The target, a bacterial DUF4145 domain-containing protein: MDKEFLKEAVDCFEIGANRAAIIMTWILAMDHLFAYILAHKLTDFNEALSKDKGVKISSVFQRDDFSEIKETKFIELCRAAGIISNDVRKILDQKLGTRNSCAHPSGVTVNKSKVIDFIEDLVANIILKFPV

The starting design, an antibody Fv: VH: EVQLVQSGAEVKKPGSSVKVSCKASGGISSEYTISWVRQAPGQGLEWMGGIFSMYGLLNYAQKFQGRVTITADESTSTAYMELSSLRSEDTAVYYCARLSVQDLSGISWGQGTLVTVSS VL: NFMLTQPHSVSESPGKTVTISCTRSSGTIRPEYLYWYQQRPGSAPTTVIYRGTERSSGVPDRFSGSIDSSSNSASLTISGLKTEDEADYYCQSFLLIFLRRVFGGGTKLTVL

Structure prediction before any mutation:
């Protein structure tokens, strides 16, 4: 379990920094998936990536290479590669929408209940489902 | 097999405090959560609070906020729950329960501690 | 915050099958966090089903758990009912990181 990032997300929540907690948790979930792919699914991911003409790179070899792929495309590639189920893809699309709203200065207010659900959903569906 | 052993039954006066202990033979170390749950006579299970020592996480049910204190002593493998300002409606069996975070493989329950609050 | 709703009681004859429902009021059921307990009078609860469908050690295979995403509910099914199955049954979900546990109201099973 990614102990330090998770503690920081909870700390943000406890002081009322709700948007920060959402953003931190999203970063944790993406970081976890990158590690999982690098360790267990790299060939499958790179095969799907090589067929996509809209991305600057044709393969990943290390963690920083994922920064070249927009998050919406990354989720799409994970589904195309068979790494995530369609149900997990839908969850990630929804959570990405929430993260994007939190990153906008005039974005929607996020209550404590929404932060709790965001954290618990990503832990259950990403952190626990894809063990590195 | 993990065994959780709780302190014995107590009879308390209204307005006093009770501190129930829960010793886990397999430890209460960093990969476990400890929860405290009570059951009034003829009633269902009611969550009071929990602790996850590894992350310094602690949470209480709103109903008990301000009256309950949960602590853990890793050196003795013992968790504690203290409930203050006791009332007659606090008469219940108090349980501790331990969850392994790594595999979520069920929950181990203590045997329960009857706390009776009467004048 | 959410609630788990169970029927107050169910009854059935020995050898028959019962199903006890557990419906979550808001937010989506997380199978990994869904548990069932059996509690006999005067005893602590014991875990029957963990992680939605996994049977605890020593629990007969006539006990099974299932999740229905479309109705946002879980079920405990007991086939081949025996008189020793008479007990209170609780479903529970939790928040792992926020440490909260949510119990259903409990279902009294009578075997007649």
């Amino acid at each position: 379990m990614d102990k330090e990032f998770l503690k920081e997300a909870v700390d943000c929540f406890e002081i009322g920094a709700n948007r920060a907690a959402i953003i931190m948790t999203w970063i944790l979930a993406m970081d976890h998936l990158f590690a999982y792919i690098l360790a267990h699914k790299l060939t499958d991911f790179n095969e799907a990536l090589s067929k996509d003409k809209g991305v600057k790179i044709s393969s990943v070899f290390q963690r920083d290479d994922f920064s070249e792929i927009k998050e919406t495309k990354f989720i799409e590639l994970c589904r195309a590669a068979g790494i995530i189920s369609n149900d997990v893809r839908k969850i990630l699309d929804q959570k990405l929408g929430t993260r994007n709203s939190c990153a906008h200065p005039s974005g929607v207010t996020v209550n404590k209940s929404k932060v709790i659900d965001f954290i618990e959903d990503l832990v259950a569906n990403i952190i626990l489902k894809f063990p590195v | 097999e993990v065994q959780l052993v709780q302190s014995g039954a107590e009879v308390k006066k209204p307005g006093s405090s009770v501190k129930v202990s829960c010793k886990a033979s397999g430890g209460i170390s960093s990969e476990y959560t400890i929860s405290w749950v009570r059951q009034a006579p003829g009633q269902g299970l009611e969550w009071m609070g929990g602790i996850f020592s590894m992350y310094g996480l602690l949470n209480y049910a709103q109903k008990f906020q301000g009256r309950v204190t949960i602590t853990a002593d890793e050196s003795t493998s013992t968790a504690y729950m203290e409930l203050s300002s006791l009332r007659s409606e606090d008469t219940a069996v108090y349980y501790c329960a331990r969850l392994s975070v790594q595999d979520l493989s069920g929950i181990s329950w203590g045997q329960g501690t009857l706390v009776t609050v009467s004048s | 915050n959410f609630m788990l709703t169970q029927p107050h009681s169910v009854s059935e004859s020995p050898g028959k099958t019962v199903t006890i429902s557990c419906t979550r009021s808001s937010g989506t059921i997380r199978p990994e966090y869904l548990y069932w307990y059996q509690q006999r009078p005067g005893s602590a609860p014991t875990t029957v089903i963990y992680r939605g469908t996994e049977r605890s050690s020593g629990v007969p295979d006539r006990f099974s758990g299932s999740i229905d995403s479309s109705s946002n509910s879980a079920s405990l099914t007991i086939s081949g009912l025996k008189t020793e199955d008479e007990a209170d049954y609780y479903c529970q979900s939790f928040l792992l990181i926020f440490l909260r546990r949510v119990f259903g109201g409990g279902t009294k099973l009578t075997v007649l």

The site is a mostly helical surface that mixes nonpolar residues, including Leu6, Val10, Phe13, Ile116 and Ile119, with the charged Lys3, Asp117, Glu120 and Asp121. Leu128 lies in a loop. Binder residues always carry the label VH or VL, and unlabelled residues are the target's. Numbering is sequential along each chain, not by an antibody scheme.

Each candidate edits the working design, the best one so far. Every structure, gain, loss and neutral result here is computed rather than measured.

## Candidate 1: VL L96V

VL Leu96, in CDR-L3, hydrogen-bonds to Glu120 through its backbone. What happens if its side chain becomes valine?

Prediction: The candidate is a far poorer predicted binder, and it cannot be placed reliably on the target. A backbone bond alone does not explain this, but leucine may help shape the loop that presents it.

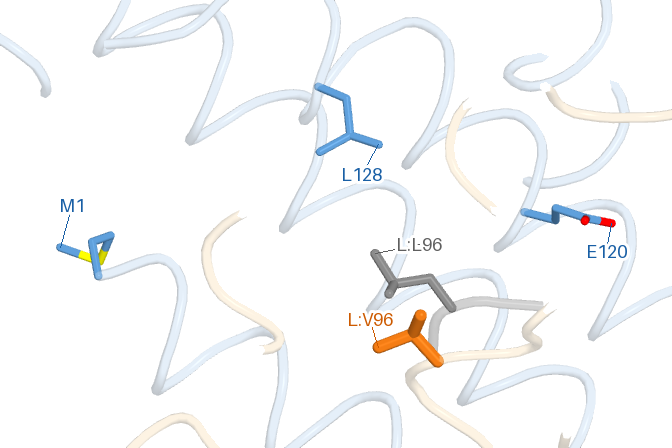
VL L96V is shown near Glu120 and Leu128, with the old side chain gray, the new one orange and target residues blue. Only one of the repeated predictions is pictured each time, with dashes for its possible hydrogen bonds; the description keeps to bonds found in a majority of the models.

## Candidate 2: VL F98L

In the same loop, VL Phe98 rests against Phe13, Ile116, Ile119 and Glu120, and its backbone bonds to Glu120. How does leucine fare here?

Prediction: The edit is computed to be highly unfavorable. No dependable binding geometry emerges. Leucine is nonpolar too, but probably cannot cover this patch as a broad, flat ring does.

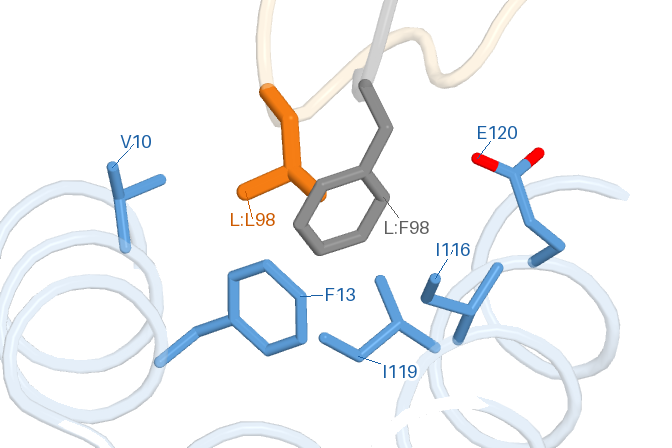
VL F98L is shown with Phe13, Ile116, Ile119 and Glu120.

## Candidate 3: VL I97V

VL Ile97, between those two positions, touches Leu6, Ile119 and Glu120, with another backbone bond to Glu120. What does valine, one carbon smaller, do?

Prediction: This edit is predicted to be helpful, and it joins the working design. Valine trades Leu6 for Val123 and keeps the other contacts, while VL Tyr33 loses a hydrogen bond to Glu120. The smaller branched side chain may seat the loop more comfortably against the helix.

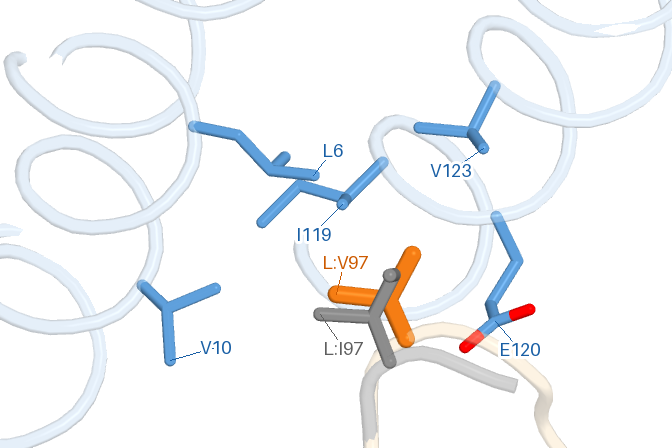
VL I97V is shown with Leu6, Ile119, Glu120 and Val123.

## Candidate 4: VH L57M

VH Leu57, in CDR-H2, lies against Val10. How does the longer, unbranched methionine compare?

Prediction: It gives a poorer predicted binder. Methionine still meets Val10, VH Leu104 gains contact with Leu128, and VL Tyr33 touches and hydrogen-bonds to Glu120. These additions do not explain the decline, though holding a more flexible side chain still may carry a cost.

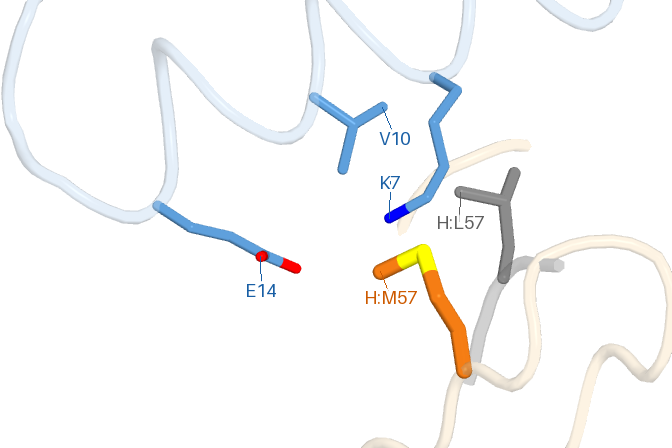
VH L57M is shown with Lys7, Val10 and Glu14.

## Candidate 5: VL L95G

VL Leu95, in CDR-L3, sits against Ile116 and Glu120. What follows when glycine removes its side chain?

Prediction: The edit is predicted to be very harmful. Glycine only grazes Glu120 and no longer reaches Ile116. Lost nonpolar contact and a looser loop are both plausible causes.

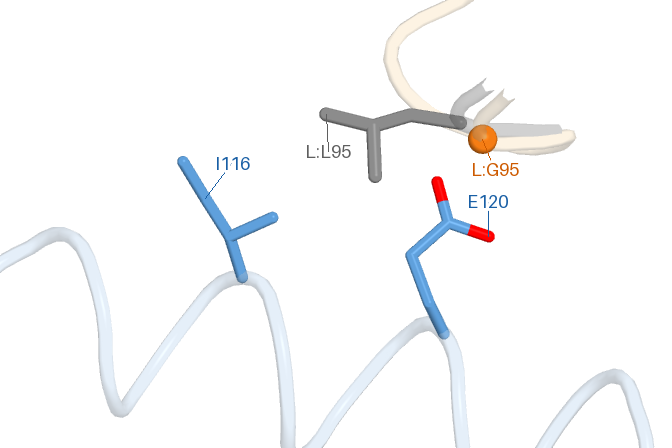
VL L95G is shown with Ile116 and Glu120.

## Candidate 6: VH S100G

VH Ser100, in CDR-H3, has no lasting contact with the target. Does glycine make a difference here?

Prediction: The edit is predicted to be harmless but brings no clear gain, so serine stays. Glycine makes no lasting contact either, which suggests that the interface depends little on this side chain.

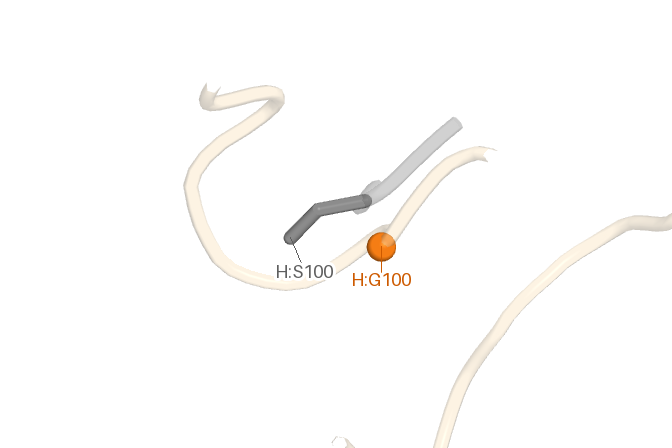
VH S100G is shown with no target residue near enough to draw.

## Candidate 7: VL L96H

VL Leu96 offers its backbone to Glu120. What if it carries histidine's polar ring?

Prediction: The result is a much poorer predicted binder, whose placement on the target is uncertain. Histidine and valine can both make backbone bonds, so leucine's particular shape may be what supports this loop.

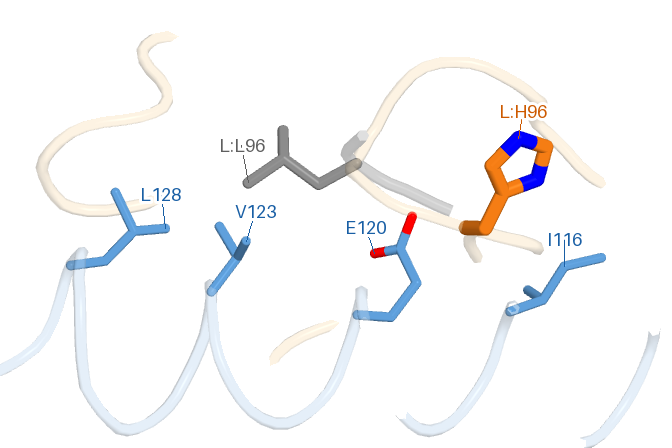
VL L96H is laid onto the earlier design's pose, with Ile116, Glu120, Val123 and Leu128.

## Candidate 8: VL F98I

VL Phe98 covers the patch formed by Phe13, Ile116 and Ile119. How does isoleucine suit it?

Prediction: Isoleucine is computed to be strongly unfavorable, and the model finds no convincing complex. As with leucine, nonpolar character seems insufficient without the ring's shape.

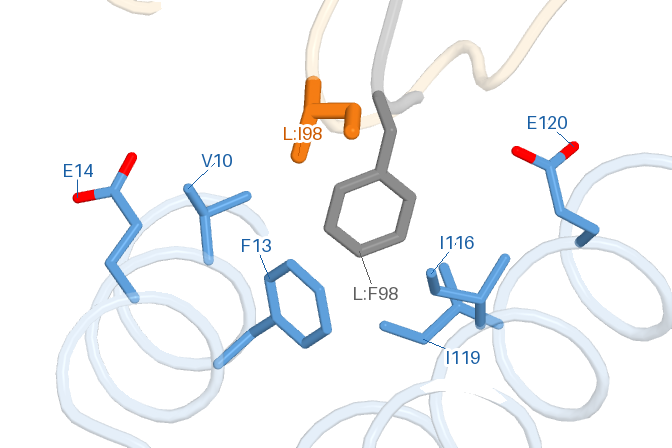
VL F98I is shown with Val10, Phe13, Ile116 and Ile119.

## Candidate 9: VH M54Y

VH Met54, in CDR-H2, leans on Lys3. What comes of putting tyrosine there?

Prediction: The candidate is a better predicted binder and becomes the working design, with VL I97V retained. Tyrosine also contacts Lys3, and VL Leu96 now reaches Leu128. A rigid aromatic face may give lysine's long side chain a firmer support, although the new contact elsewhere could contribute.

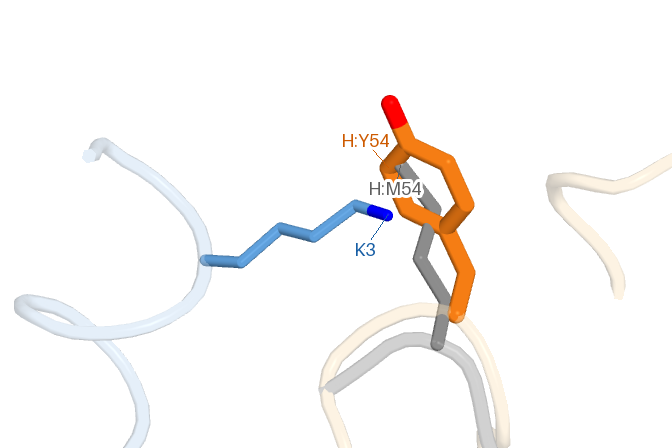
VH M54Y is shown with Lys3.

## Candidate 10: VL F98Y

The ring of VL Phe98 meets Phe13, Ile116, Ile119 and Glu120. What is the effect of adding tyrosine's hydroxyl?

Prediction: The addition is predicted to be severely harmful, leaving no trustworthy pose. Aromatic character is apparently not enough. The hydroxyl may crowd the patch or be buried without a hydrogen-bond partner.

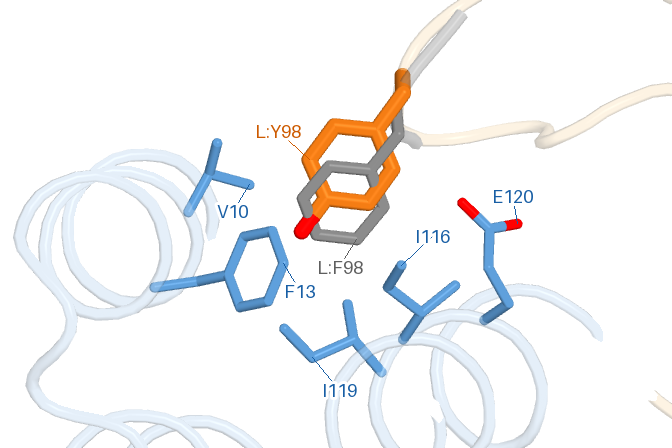
VL F98Y is shown with Phe13, Ile116, Ile119 and Glu120.

## Candidate 11: VL F98M

VL Phe98 presents a rigid ring to that nonpolar patch and to Glu120. How does flexible methionine do instead?

Prediction: Methionine makes a far poorer predicted binder. It keeps Phe13, Ile116, Ile119 and the backbone bond, losing only the packing against Glu120. A thin chain can probably reach the same neighbors without filling the space between them.

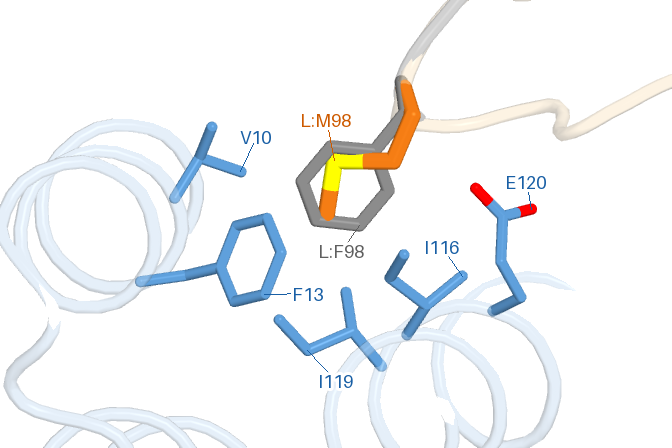
VL F98M is shown with Phe13, Ile116, Ile119 and Glu120.

## Candidate 12: VL L95G

VL Leu95 still contacts Ile116 and Glu120. Does glycine behave differently now that VH Tyr54 is present?

Prediction: Once more the edit is computed to be very unfavorable, this time with no reliable placement. The gain in CDR-H2 does not appear to lessen the need for this leucine.

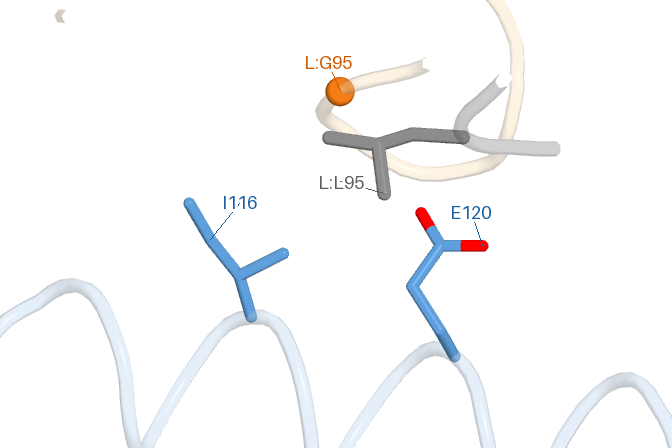
VL L95G is shown beside Ile116 and Glu120.

## Candidate 13: VL F98T

VL Phe98 spans Phe13, Ile116, Ile119 and Glu120. What happens with small, polar threonine?

Prediction: Threonine is predicted to be highly harmful, and the bound arrangement is left in doubt. It probably underfills the space while bringing a hydroxyl to a largely nonpolar surface.

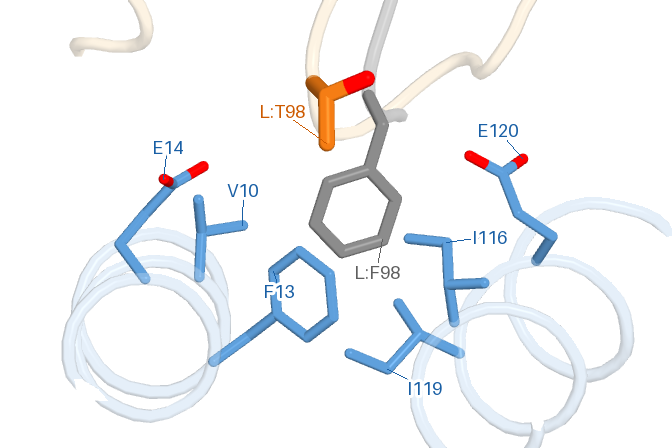
VL F98T is shown with Phe13, Ile116, Ile119 and Glu120.

## Candidate 14: VL F98V

Valine resembles threonine but is nonpolar. How does it serve in place of VL Phe98, against the same neighbors?

Prediction: This candidate is a much poorer predicted binder. Valine retains only Phe13 and loses the backbone bond to Glu120. VL Leu96 leaves Leu128 and VL Val97 stops packing against Glu120, although VL Tyr33 gains packing and a hydrogen bond there. The ring thus seems to help seat its neighbors in CDR-L3.

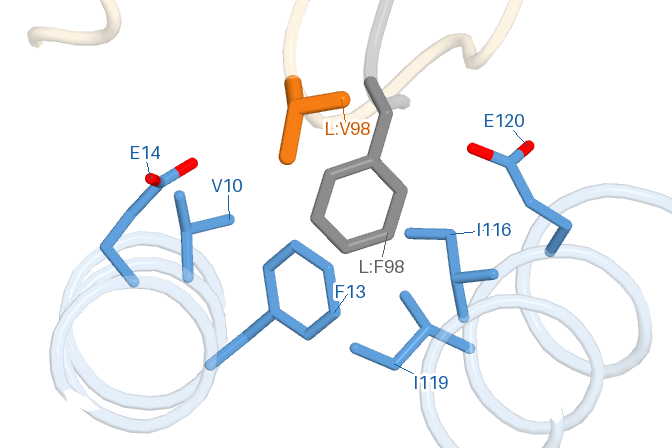
VL F98V is shown with Phe13, Ile116, Ile119 and Glu120.

## Candidate 15: VH Y55W

VH Tyr55, in CDR-H2, touches Lys3 and Leu6. What does tryptophan's larger ring system bring?

Prediction: The edit is computed to be unfavorable. Tryptophan keeps both contacts and adds Val123, Ile127 and Leu128, while VL Val97 gains Leu6. The contacts do not account for the result, but the extra bulk might strain the fit.

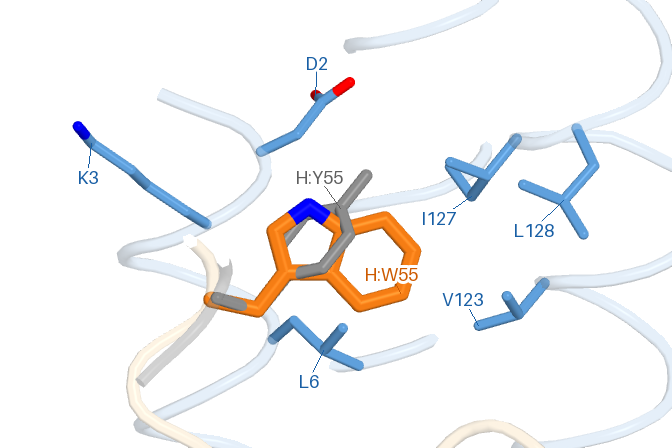
VH Y55W is shown with Lys3, Leu6, Val123, Ile127 and Leu128.

## Candidate 16: VL Y33T

In the working design, VL Tyr33 of CDR-L1 brushes Glu120 and Ala124. What if it shrinks to threonine?

Prediction: The edit is computed to be roughly neutral and is not carried forward. Threonine has no persistent target contact, so tyrosine's light touch probably adds little.

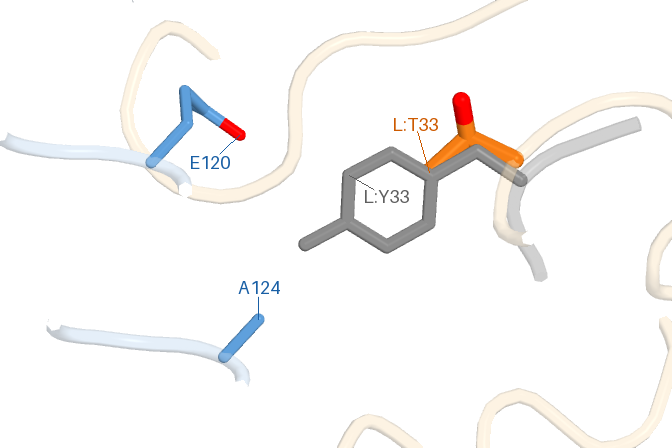
VL Y33T is shown with Glu120 and Ala124.

## Candidate 17: VL F98N

VL Phe98 touches the charged Glu120 as well as Phe13, Ile116 and Ile119. How does asparagine's amide fare among them?

Prediction: Asparagine is predicted to be very harmful, and no well-defined complex results. A short polar group likely gives up the ring's packing and is costly to remove from water.

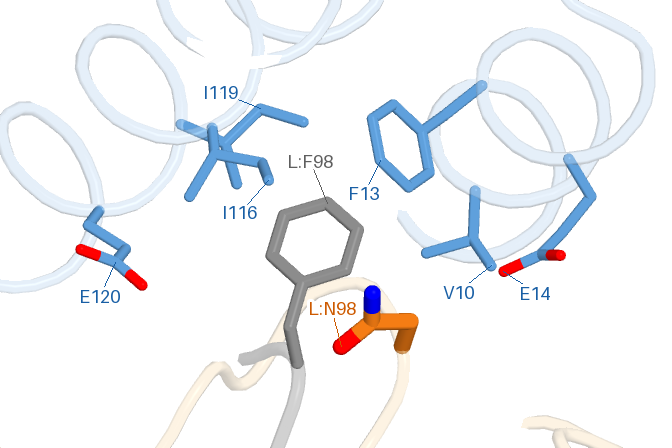
VL F98N is shown with Phe13, Ile116, Ile119 and Glu120.

## The resulting design

The best design carries VL I97V and VH M54Y, and it is a far better predicted binder than the start, with a confidently modelled interface.

Its sequence: VH: EVQLVQSGAEVKKPGSSVKVSCKASGGISSEYTISWVRQAPGQGLEWMGGIFSYYGLLNYAQKFQGRVTITADESTSTAYMELSSLRSEDTAVYYCARLSVQDLSGISWGQGTLVTVSS VL: NFMLTQPHSVSESPGKTVTISCTRSSGTIRPEYLYWYQQRPGSAPTTVIYRGTERSSGVPDRFSGSIDSSSNSASLTISGLKTEDEADYYCQSFLLVFLRRVFGGGTKLTVL

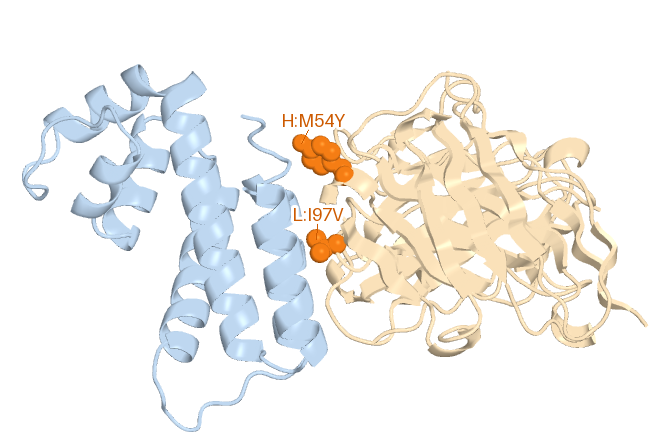
The whole final complex is shown with the target pale blue, the binder pale orange, and the side chains from VL I97V and VH M54Y as orange spheres.

## What the predictions favor

The predictions favor an interface built on CDR-L3, where the backbones of VL Leu96, VL Val97 and VL Phe98 all hydrogen-bond to Glu120. Phenylalanine is strongly preferred against Phe13, Ile116 and Ile119. Leucine suits VL position 95, against Ile116, and VL position 96, against Leu128. At VL position 97, compact valine is favored over isoleucine.

CDR-H2 supports this core with VH Tyr54 on Lys3, VH Tyr55 on Lys3 and Leu6, and VH Leu57 on Lys7 and Val10. In the model, VL Arg30 also forms salt bridges with Asp117 and Asp121, and VH Val101 meets Leu128, though no candidate tests either position.

The predictions argue most strongly against replacing VL Phe98, even with tyrosine, and against giving up VL Leu95 or VL Leu96. They also disfavor tryptophan at VH position 55 and methionine at VH position 57, even though both add contacts. On this surface, a side chain's fit appears to matter more than how many residues it reaches.